Engineer: The target is a bacterial asparagine synthetase domain-containing protein, or possibly one domain of it.

Target sequence: MRYLLQPIPFSVRAYSLPDLFAGKLHAVLFRKWGSRVKGRDWYDMVWFAGRHPSVSLTHLEQRMRQSGNWTEPKSLDAADLRRLLLDAVARLDIDQARAEVVPFVRDRRALDVWSAGFFTDVIGRITPASGTGDKP

Starting minibinder, 68 residues: MSEFEEVIEYIIDQIFNVVEYLKKNGISEEEIKNKAYFVAADMGKDFGIYSPELYKLAEEIIEEELKQ

Predicted starting complex, target first:
């Protein structure tokens, strides 16, 4: 923690981290950013997968149905998510995404590992939340 | 530290990194401030965090880094 000498005084409504991750994954899959990808969406996905890999599939499905991206009667499951993310990896311009993220990282050499194989491993860490309880 | 505070710290670290990056690339103080405020707003939107406290903290960090 470089700048927090004391607790952050946030009056924030409770968002569960699995709900936040679901929102991030929706952006990874479906954000329209002209002809470019928003590299920070992928950078944030890597951070969540490493630190808080639990995702609310119920929340993600809701957002996908609202945006017209999940029209099947079956519920979105973990295999569906993995397939969608791997398809996104296959279409990702990794060089463009890396270049876009450079200002946000302390040491840009951390981005040298970005590859289709790296993102495949990251996606493998993502786990469904077993349900949403009340937030403390 | 709460899990939500970890997200806030993650956001704040990226704002700090942007300011440092722009300073190293010779960008003027006025332009750094404008770009960093835009980044803070954009990250708040990206994470779905609409909190005045986030933006106030971001402002404090940007101003502190520009004093150097």
């Amino acid at each position: 923690m470089r700048y927090l000498l004391q607790p952050i005084p946030f009056s924030v409504r409770a968002y569960s981290l699995p709900d936040l991750f679901a929102g991030k994954l929706h952006a990874v899959l479906f954000r329209k950013w002209g002809s470019r990808v928003k590299g920070r969406d992928w950078y944030d996905m890597v951070w969540f997968a490493g630190r808080h890999p639990s995702v609310s599939l119920t929340h993600l499905e809701q957002r996908m149905r609202q945006s017209g991206n999940w029209t099947e009667p079956k519920s979105l499951d973990a295999a569906d998510l993995r397939r969608l993310l791997l398809d996104a990896v296959a279409r990702l311009d990794i060089d463009q995404a890396r270049a876009e993220v450079v200002p946000f990282v302390r040491d840009r050499r951390a981005l040298d590992v970005w590859s289709a194989g790296f993102f495949t491993d990251v996606i493998g860490r993502i786990t469904p939340a077993s349900g949403t309880g009340d937030k403390p | 530290m709460s899990e939500f505070e970890e997200v806030i710290e993650y956001i704040i670290d990226q704002i700090f990194n942007v300011v440092e990056y722009l300073k190293k690339n010779g960008i003027s103080e006025e332009e750094i401030k404008n770009k960093a405020y835009f980044v803070a707003a954009d990250m708040g939107k990206d994470f779905g965090i609409y909190s005045p406290e986030l933006y106030k903290l971001a402002e404090e960090i940007i101003e502190e880094e520009l004093k150097q």

What is the site like?

Analyst: The binder's three helices face a hydrophobic stretch that includes target Val12, Leu17, Tyr43, Trp47 and Phe48, a patch around Pro103 and Phe104, and a basic cluster of Arg31, Lys38 and Arg40. All structures and outcomes here are computed, not measured.

Engineer: What does Y10F+F16E+E53T do to the starting design?

Analyst: It comes out far behind in the prediction. Binder Phe10 keeps tyrosine's packing on target Tyr43, Asp44 and Trp47 but loses the hydrogen bond to Asp44, which binder Gln14 picks up. Glu16 lies against target Tyr3 instead of Arg2, Thr53 keeps the old contacts, and two salt bridges to target Lys38 disappear. No single swap can be blamed.

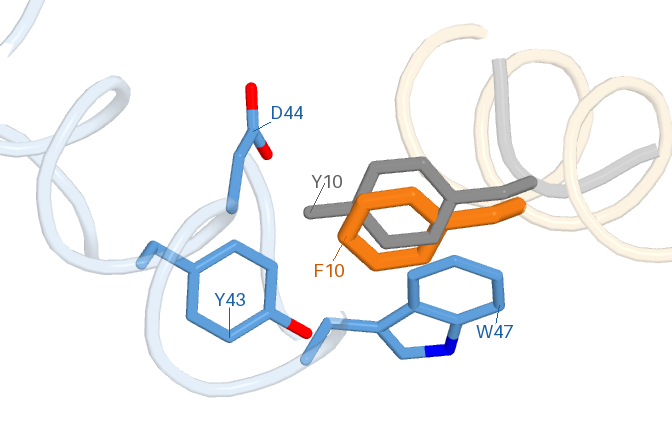
Y10F beside target Tyr43, Asp44 and Trp47, with the old side chain gray, the new one orange and target residues blue. These views use one predicted model apiece and draw its polar contacts as dashes; only those that persist from model to model count as bonds in the text.

Engineer: And N17V, in the first helix?

Analyst: The modelled interface deteriorates. Binder Asn17 hydrogen-bonds to the backbone of target Phe104, which valine's side chain cannot do. Valine still touches Phe104 and Arg106, but leaves Val105, and the binder shifts. The asparagine probably helps hold it in register.

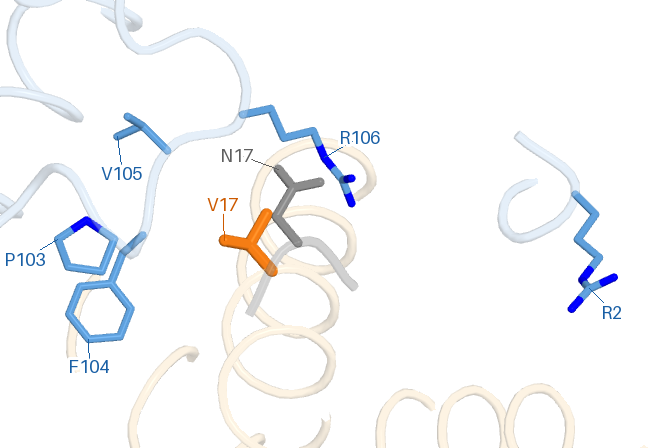
N17V with target Phe104, Val105 and Arg106.

Engineer: What about E65L, near the binder's C-terminus?

Analyst: That mutant is expected to be a weaker binder. Neither side chain contacts the target steadily. Binder Gln14 loses touch with target Tyr43, but the contacts offer no clear explanation.

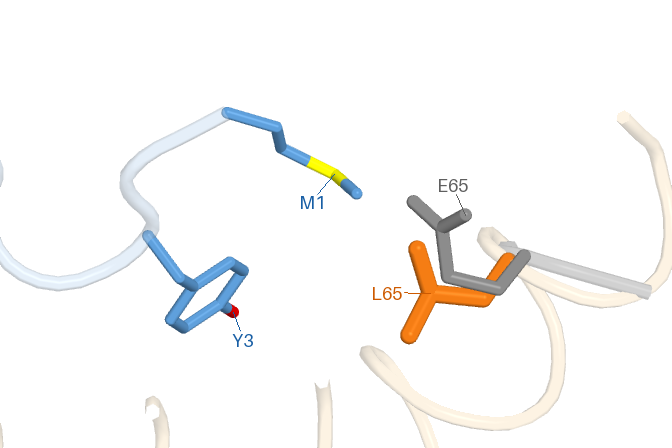
E65L with target Met1 and Tyr3.

Engineer: How does E9V+Y10F+V18A fare?

Analyst: It comes out behind in the prediction. Binder position 9 only grazes the target either way, and Phe10 again cedes the hydrogen bond with target Asp44 to binder Gln14. Ala18 keeps its backbone hydrogen bond to target Pro103 but no longer packs against it. The smaller side chain may cost something, though the effects cannot be separated.

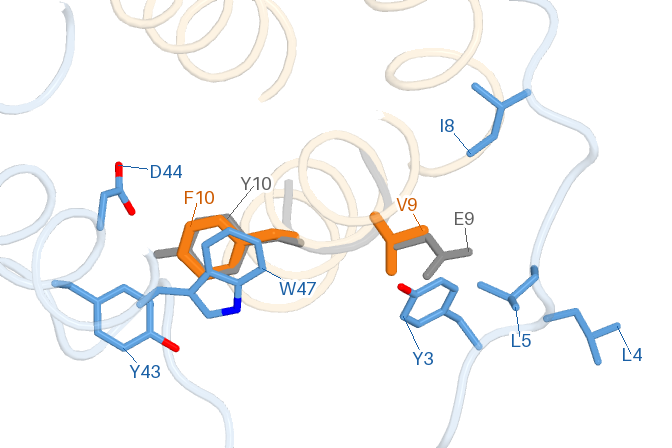
Y10F and E9V with target Tyr3, Ile8, Tyr43, Asp44 and Trp47.

Engineer: What happens with E53Y, in the third helix?

Analyst: The modelled interface improves, and this becomes the current lead. Binder Glu53 lies against target Pro9 and Phe10, whereas tyrosine covers Ile8, Pro9 and Val12. Taking a negative charge off this nonpolar surface may help, as may the ring's packing.

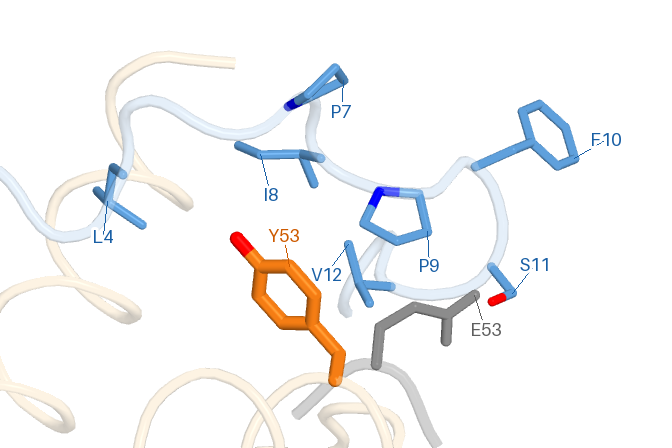
E53Y with target Ile8, Pro9, Phe10 and Val12.

Engineer: Building on that, F4Y+V7I+D46F?

Analyst: It is expected to be a much weaker binder. Binder Tyr4 gains contacts with target Ile8 and Ala14, while position 7 exchanges target Trp47 for Leu17. Phe46 rests on target Lys24 and Phe48, giving up aspartate's salt bridges to Lys24, Arg31, Lys38 and Arg40. A bulky ring may fit poorly among those charges, but the other swaps could matter too.

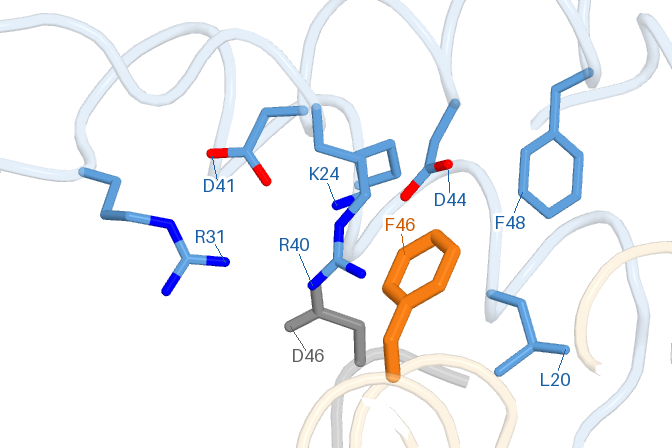
D46F with target Lys24, Arg31, Arg40 and Phe48.

Engineer: Does L57K make a difference?

Analyst: The prediction is essentially unchanged. In the current lead, binder Leu57 only brushes target Tyr3, and lysine makes no lasting contact, so there seems little to lose. Leucine stays.

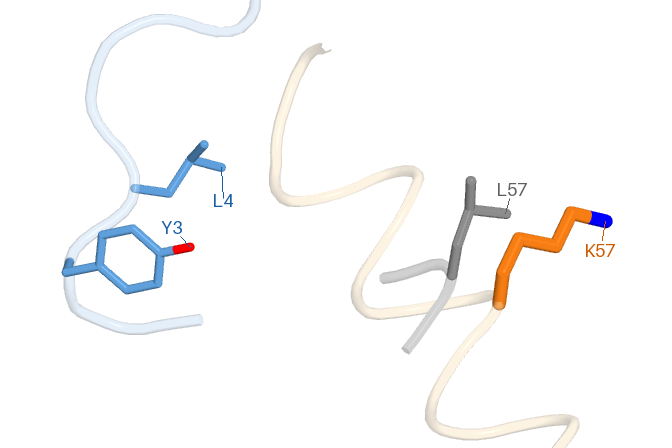
L57K with target Tyr3 and Leu4.

Engineer: What about V18F?

Analyst: It comes out ahead in the prediction and takes over as the current lead. In the previous lead, binder Val18 offers just a backbone hydrogen bond to target Pro103. Phenylalanine keeps that and packs against both Pro103 and Phe104. Its ring probably reaches nonpolar surface that valine leaves uncovered.

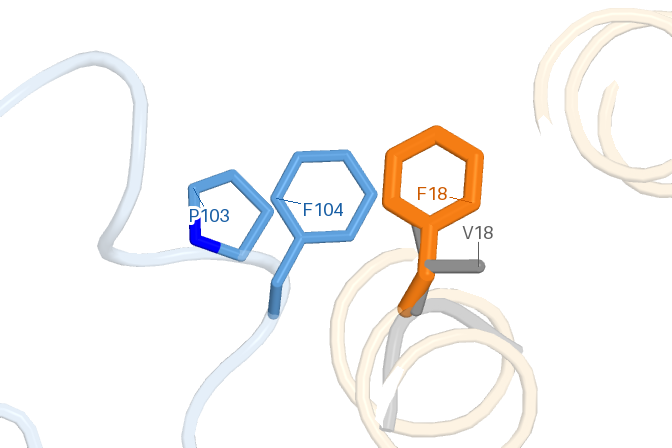
V18F with target Pro103 and Phe104.

Engineer: And Q14L+N17L+F18Y, along the first helix?

Analyst: The modelled interface deteriorates. Binder Leu14 keeps target Phe104 but loses Tyr43. Leu17 and Tyr18 retain their packing, yet the hydrogen bonds to the backbones of target Phe104 and Pro103 are gone. Together with N17V, this suggests that hydrophobic contact cannot replace the asparagine's bond, although this mutant does not isolate it.

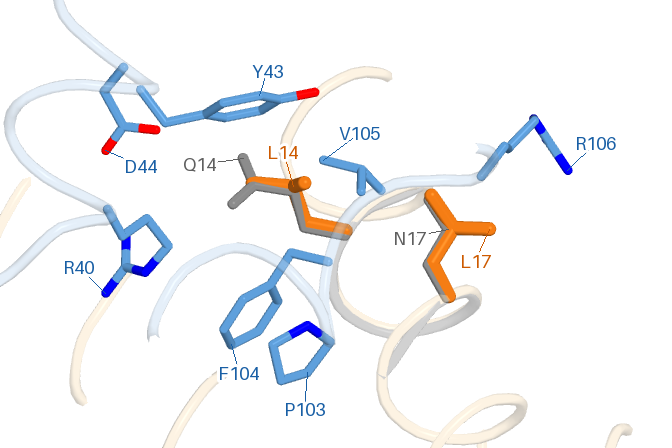
N17L and Q14L with target Tyr43, Phe104, Val105 and Arg106.

Engineer: What does D46T do in the second helix?

Analyst: It comes out level in the prediction, so aspartate stays. Binder Asp46 forms salt bridges with target Lys24, Arg31 and Lys38, but also sits near the negative Asp41 and Asp44. Threonine makes only glancing contact. Lost attraction and relieved repulsion may cancel, so those salt bridges alone are unlikely to explain the earlier drop with D46F.

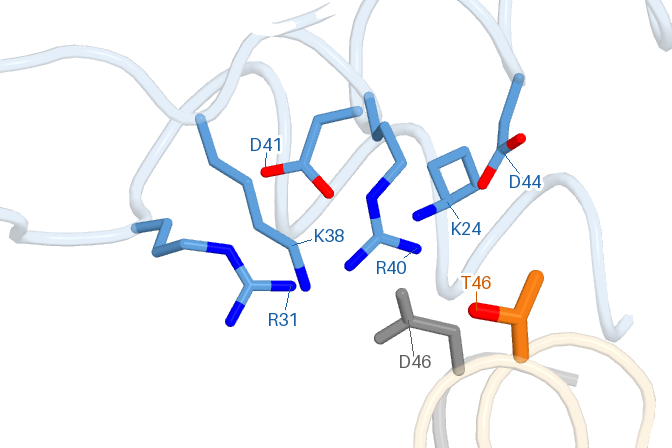
D46T with target Lys24, Arg31, Lys38, Asp41 and Asp44.

Engineer: How about V7F+Y10I+G48W?

Analyst: The modelled interface deteriorates sharply. Binder Phe7 extends beyond target Trp47 to Leu17, Leu20 and Phe48, and binder Trp48 reaches target Arg63. Ile10, however, keeps only target Trp47, losing Tyr43 and Asp44. Removing that ring, crowding position 7 or replacing a flexible loop glycine could each be responsible.

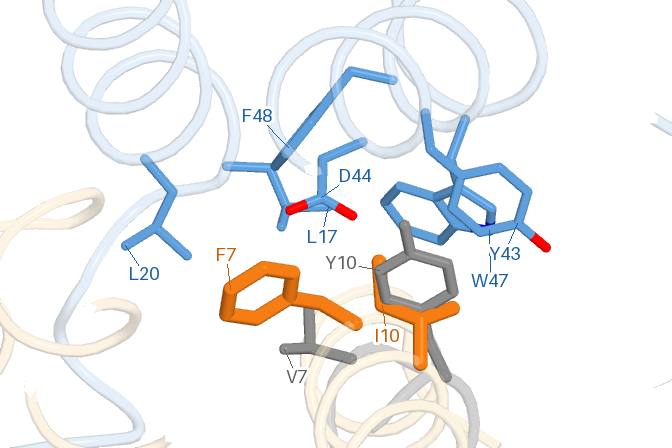
V7F and Y10I with target Leu17, Tyr43, Asp44, Trp47 and Phe48.

Engineer: What about the charge reversal E64K?

Analyst: The modelled interface holds roughly steady, and the swap is not kept. Binder Glu64 only skims target Arg2 and Tyr3, and lysine has no regular partner. Binder Glu60 loses a hydrogen bond to target Gln6, apparently at little cost.

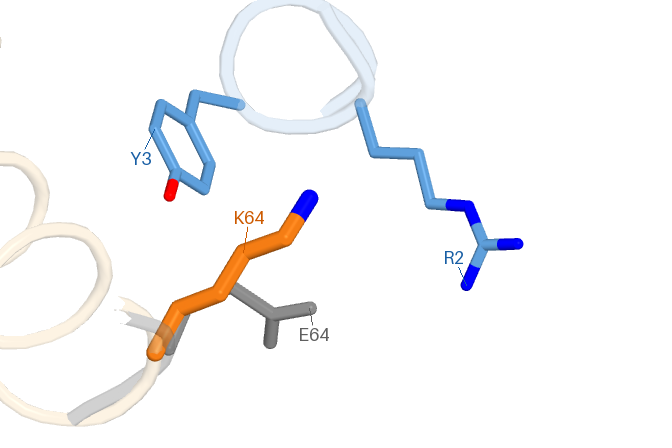
E64K with target Arg2 and Tyr3.

Engineer: And Y53R?

Analyst: It is expected to bind about as well, and tyrosine stays. Arginine loses binder Tyr53's packing on target Ile8 and Pro9, and the binder repositions, with its Glu6 meeting target Trp47. So the ring seems dispensable. The earlier gain may owe something to removing glutamate, though the shift clouds the comparison.

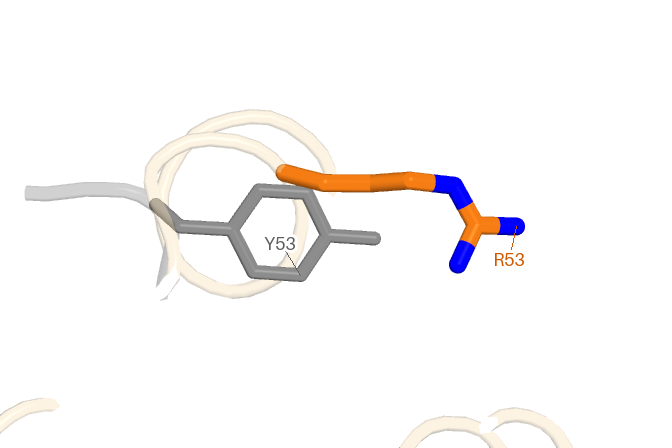
Y53R, with the old binder laid onto the new pose and no target residue close enough to draw.

Engineer: What comes of F4I+Y10F+Y50Q?

Analyst: This mutant is expected to be a stronger binder and becomes the current lead. Binder position 4 moves from target Ile8 to Val12 and Leu17, while Gln50 gives up tyrosine's contact with Val12. Phe10 preserves the ring's packing without the hydrogen bond. Binder Glu6, Val7 and Ile8 gain contacts with target Trp47, Leu17 and Val12, respectively. The first helix plausibly seats better, but the credit belongs to the combination. Y10F evidently need not be harmful.

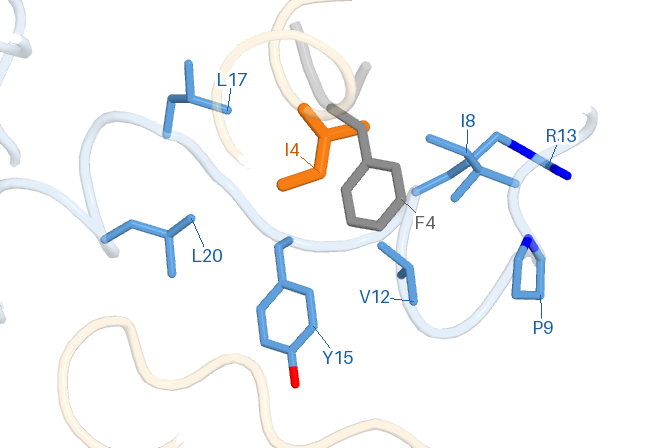
F4I with target Ile8, Val12 and Leu17.

Engineer: Does K67A change anything?

Analyst: It comes out about even in the prediction and is not carried forward. Neither lysine nor alanine engages the target steadily from this end of the binder, which fits the lack of effect.

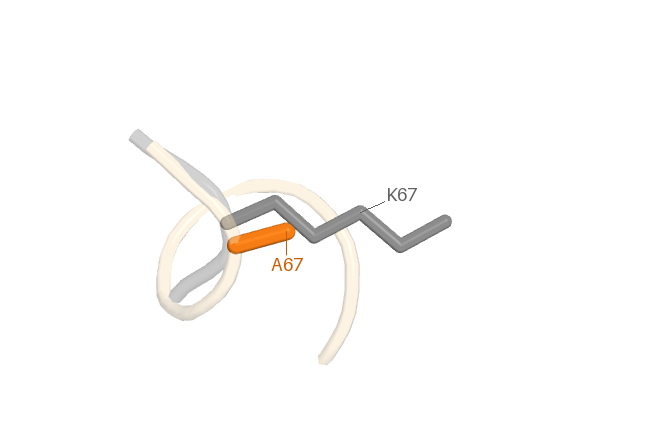
K67A, with no target residue close enough to draw.

Engineer: How does E3F+I4D+Q50Y compare?

Analyst: It falls behind in the prediction. Binder Phe3 keeps target Leu17 but exchanges His52 for Arg13, and Tyr50 makes a backbone hydrogen bond with target Val12. Asp4 gains a salt bridge to target Arg13 while abandoning Val12 and Leu17. That may be a poor trade on a hydrophobic patch, though three swaps share the result.

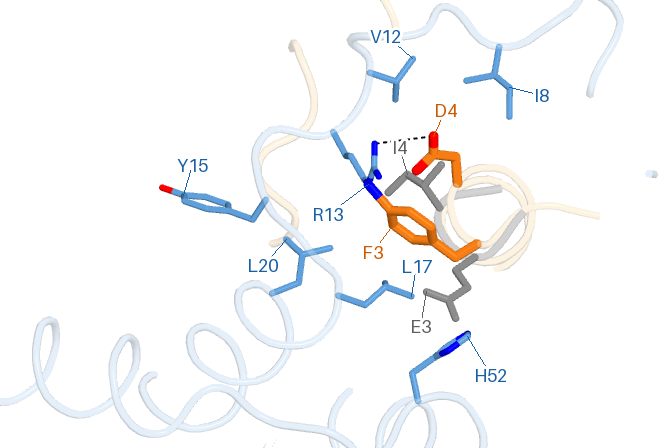
I4D and E3F with target Val12, Arg13, Leu17 and His52.

Engineer: What about F47I, in the second helix?

Analyst: The modelled interface deteriorates. Binder Phe47 spans target Asp44 and Phe48, but isoleucine reaches only Phe48. Binder Met43 gains contacts, which do not make up the difference. A broad, flat ring probably fills this space better than a shorter, branched chain.

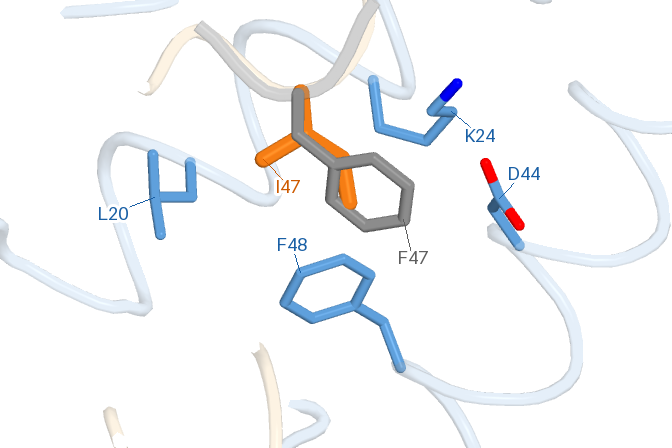
F47I with target Asp44 and Phe48.

Engineer: And I8V?

Analyst: It is expected to be a weaker binder. The binder's Ile8 touches target Leu4 and Val12, while valine touches the target's own Ile8 instead. Binder Ile49 also slips from target Leu20 to Val12. One carbon fewer seems enough to loosen this hydrophobic cluster.

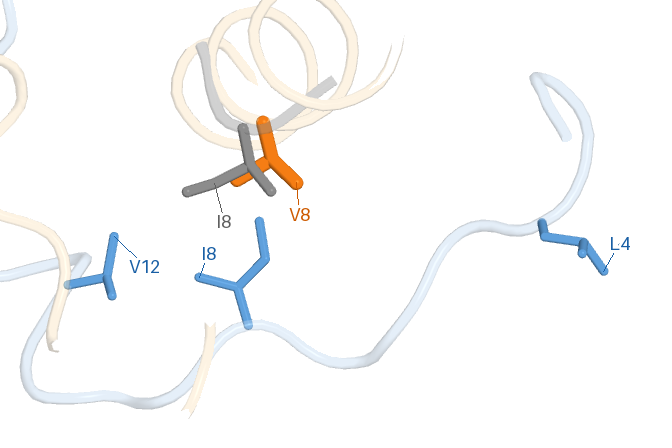
I8V with target Leu4, Ile8 and Val12.

Engineer: What does D13P do, midway along the first helix?

Analyst: It comes out behind in the prediction. Binder Asp13 has no consistent target contact, and proline only grazes target Phe104. Proline lacks the backbone NH that a helix needs, so distortion could explain why binder Glu3, Ile4 and Glu5 lose target His52, Leu17 and Leu4, respectively.

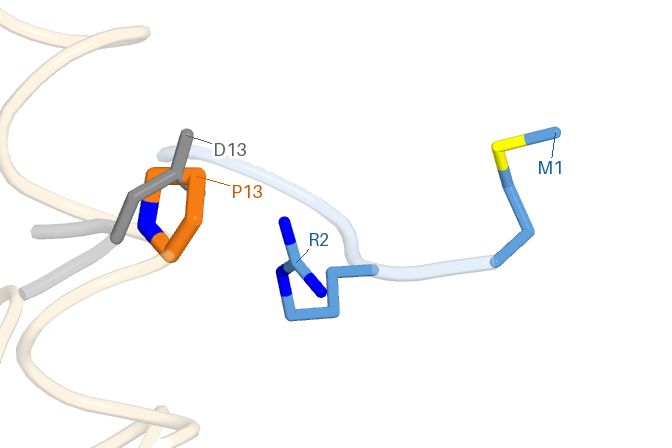
D13P with target Met1 and Arg2.

Engineer: Which design is best overall?

Analyst: The one carrying F4I+Y10F+V18F+Y50Q+E53Y. It comes out far ahead of the start in the prediction, with a confidently modelled interface.

Final sequence: MSEIEEVIEFIIDQIFNFVEYLKKNGISEEEIKNKAYFVAADMGKDFGIQSPYLYKLAEEIIEEELKQ

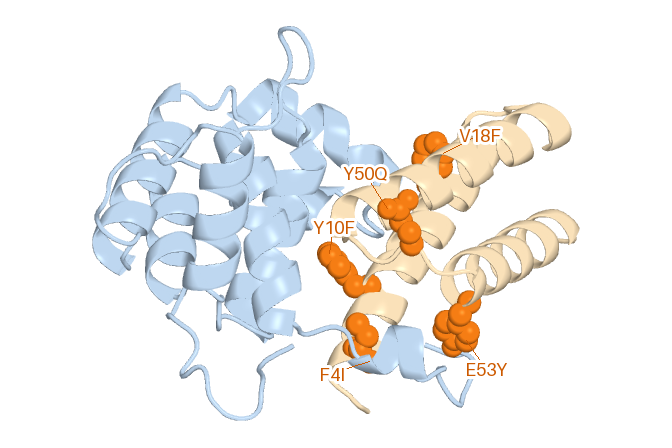
The final complex, with the target pale blue, the binder pale orange and side chains that differ from the start as orange spheres.

Engineer: So what does this target want from a binder?

Analyst: The predictions favor an unbroken first helix with well-fitted hydrophobic side chains. Binder Ile4, Val7 and Ile8 together cover target Leu4, Val12, Leu17 and Trp47, and an aromatic ring at binder position 10 lies on target Tyr43 and Trp47. Around target Pro103 and Phe104, they favor binder Asn17 for its hydrogen bond to the backbone and Phe18 for packing. Binder Phe47 suits target Asp44 and Phe48, and tyrosine or arginine does better than glutamate at binder position 53. Binder Asp42 and Asp46 face the basic cluster, though threonine serves about as well at 46.

On the binder, the predictions argue against proline in the first helix, aliphatic replacements for Asn17, and shrinking Ile8 or Phe47. Even the outlying E65L is unfavorable. Less certainly, since the evidence comes from combined swaps, they disfavor a charge at position 4, extra bulk at 7, 46 or 48, and losing the ring at 10.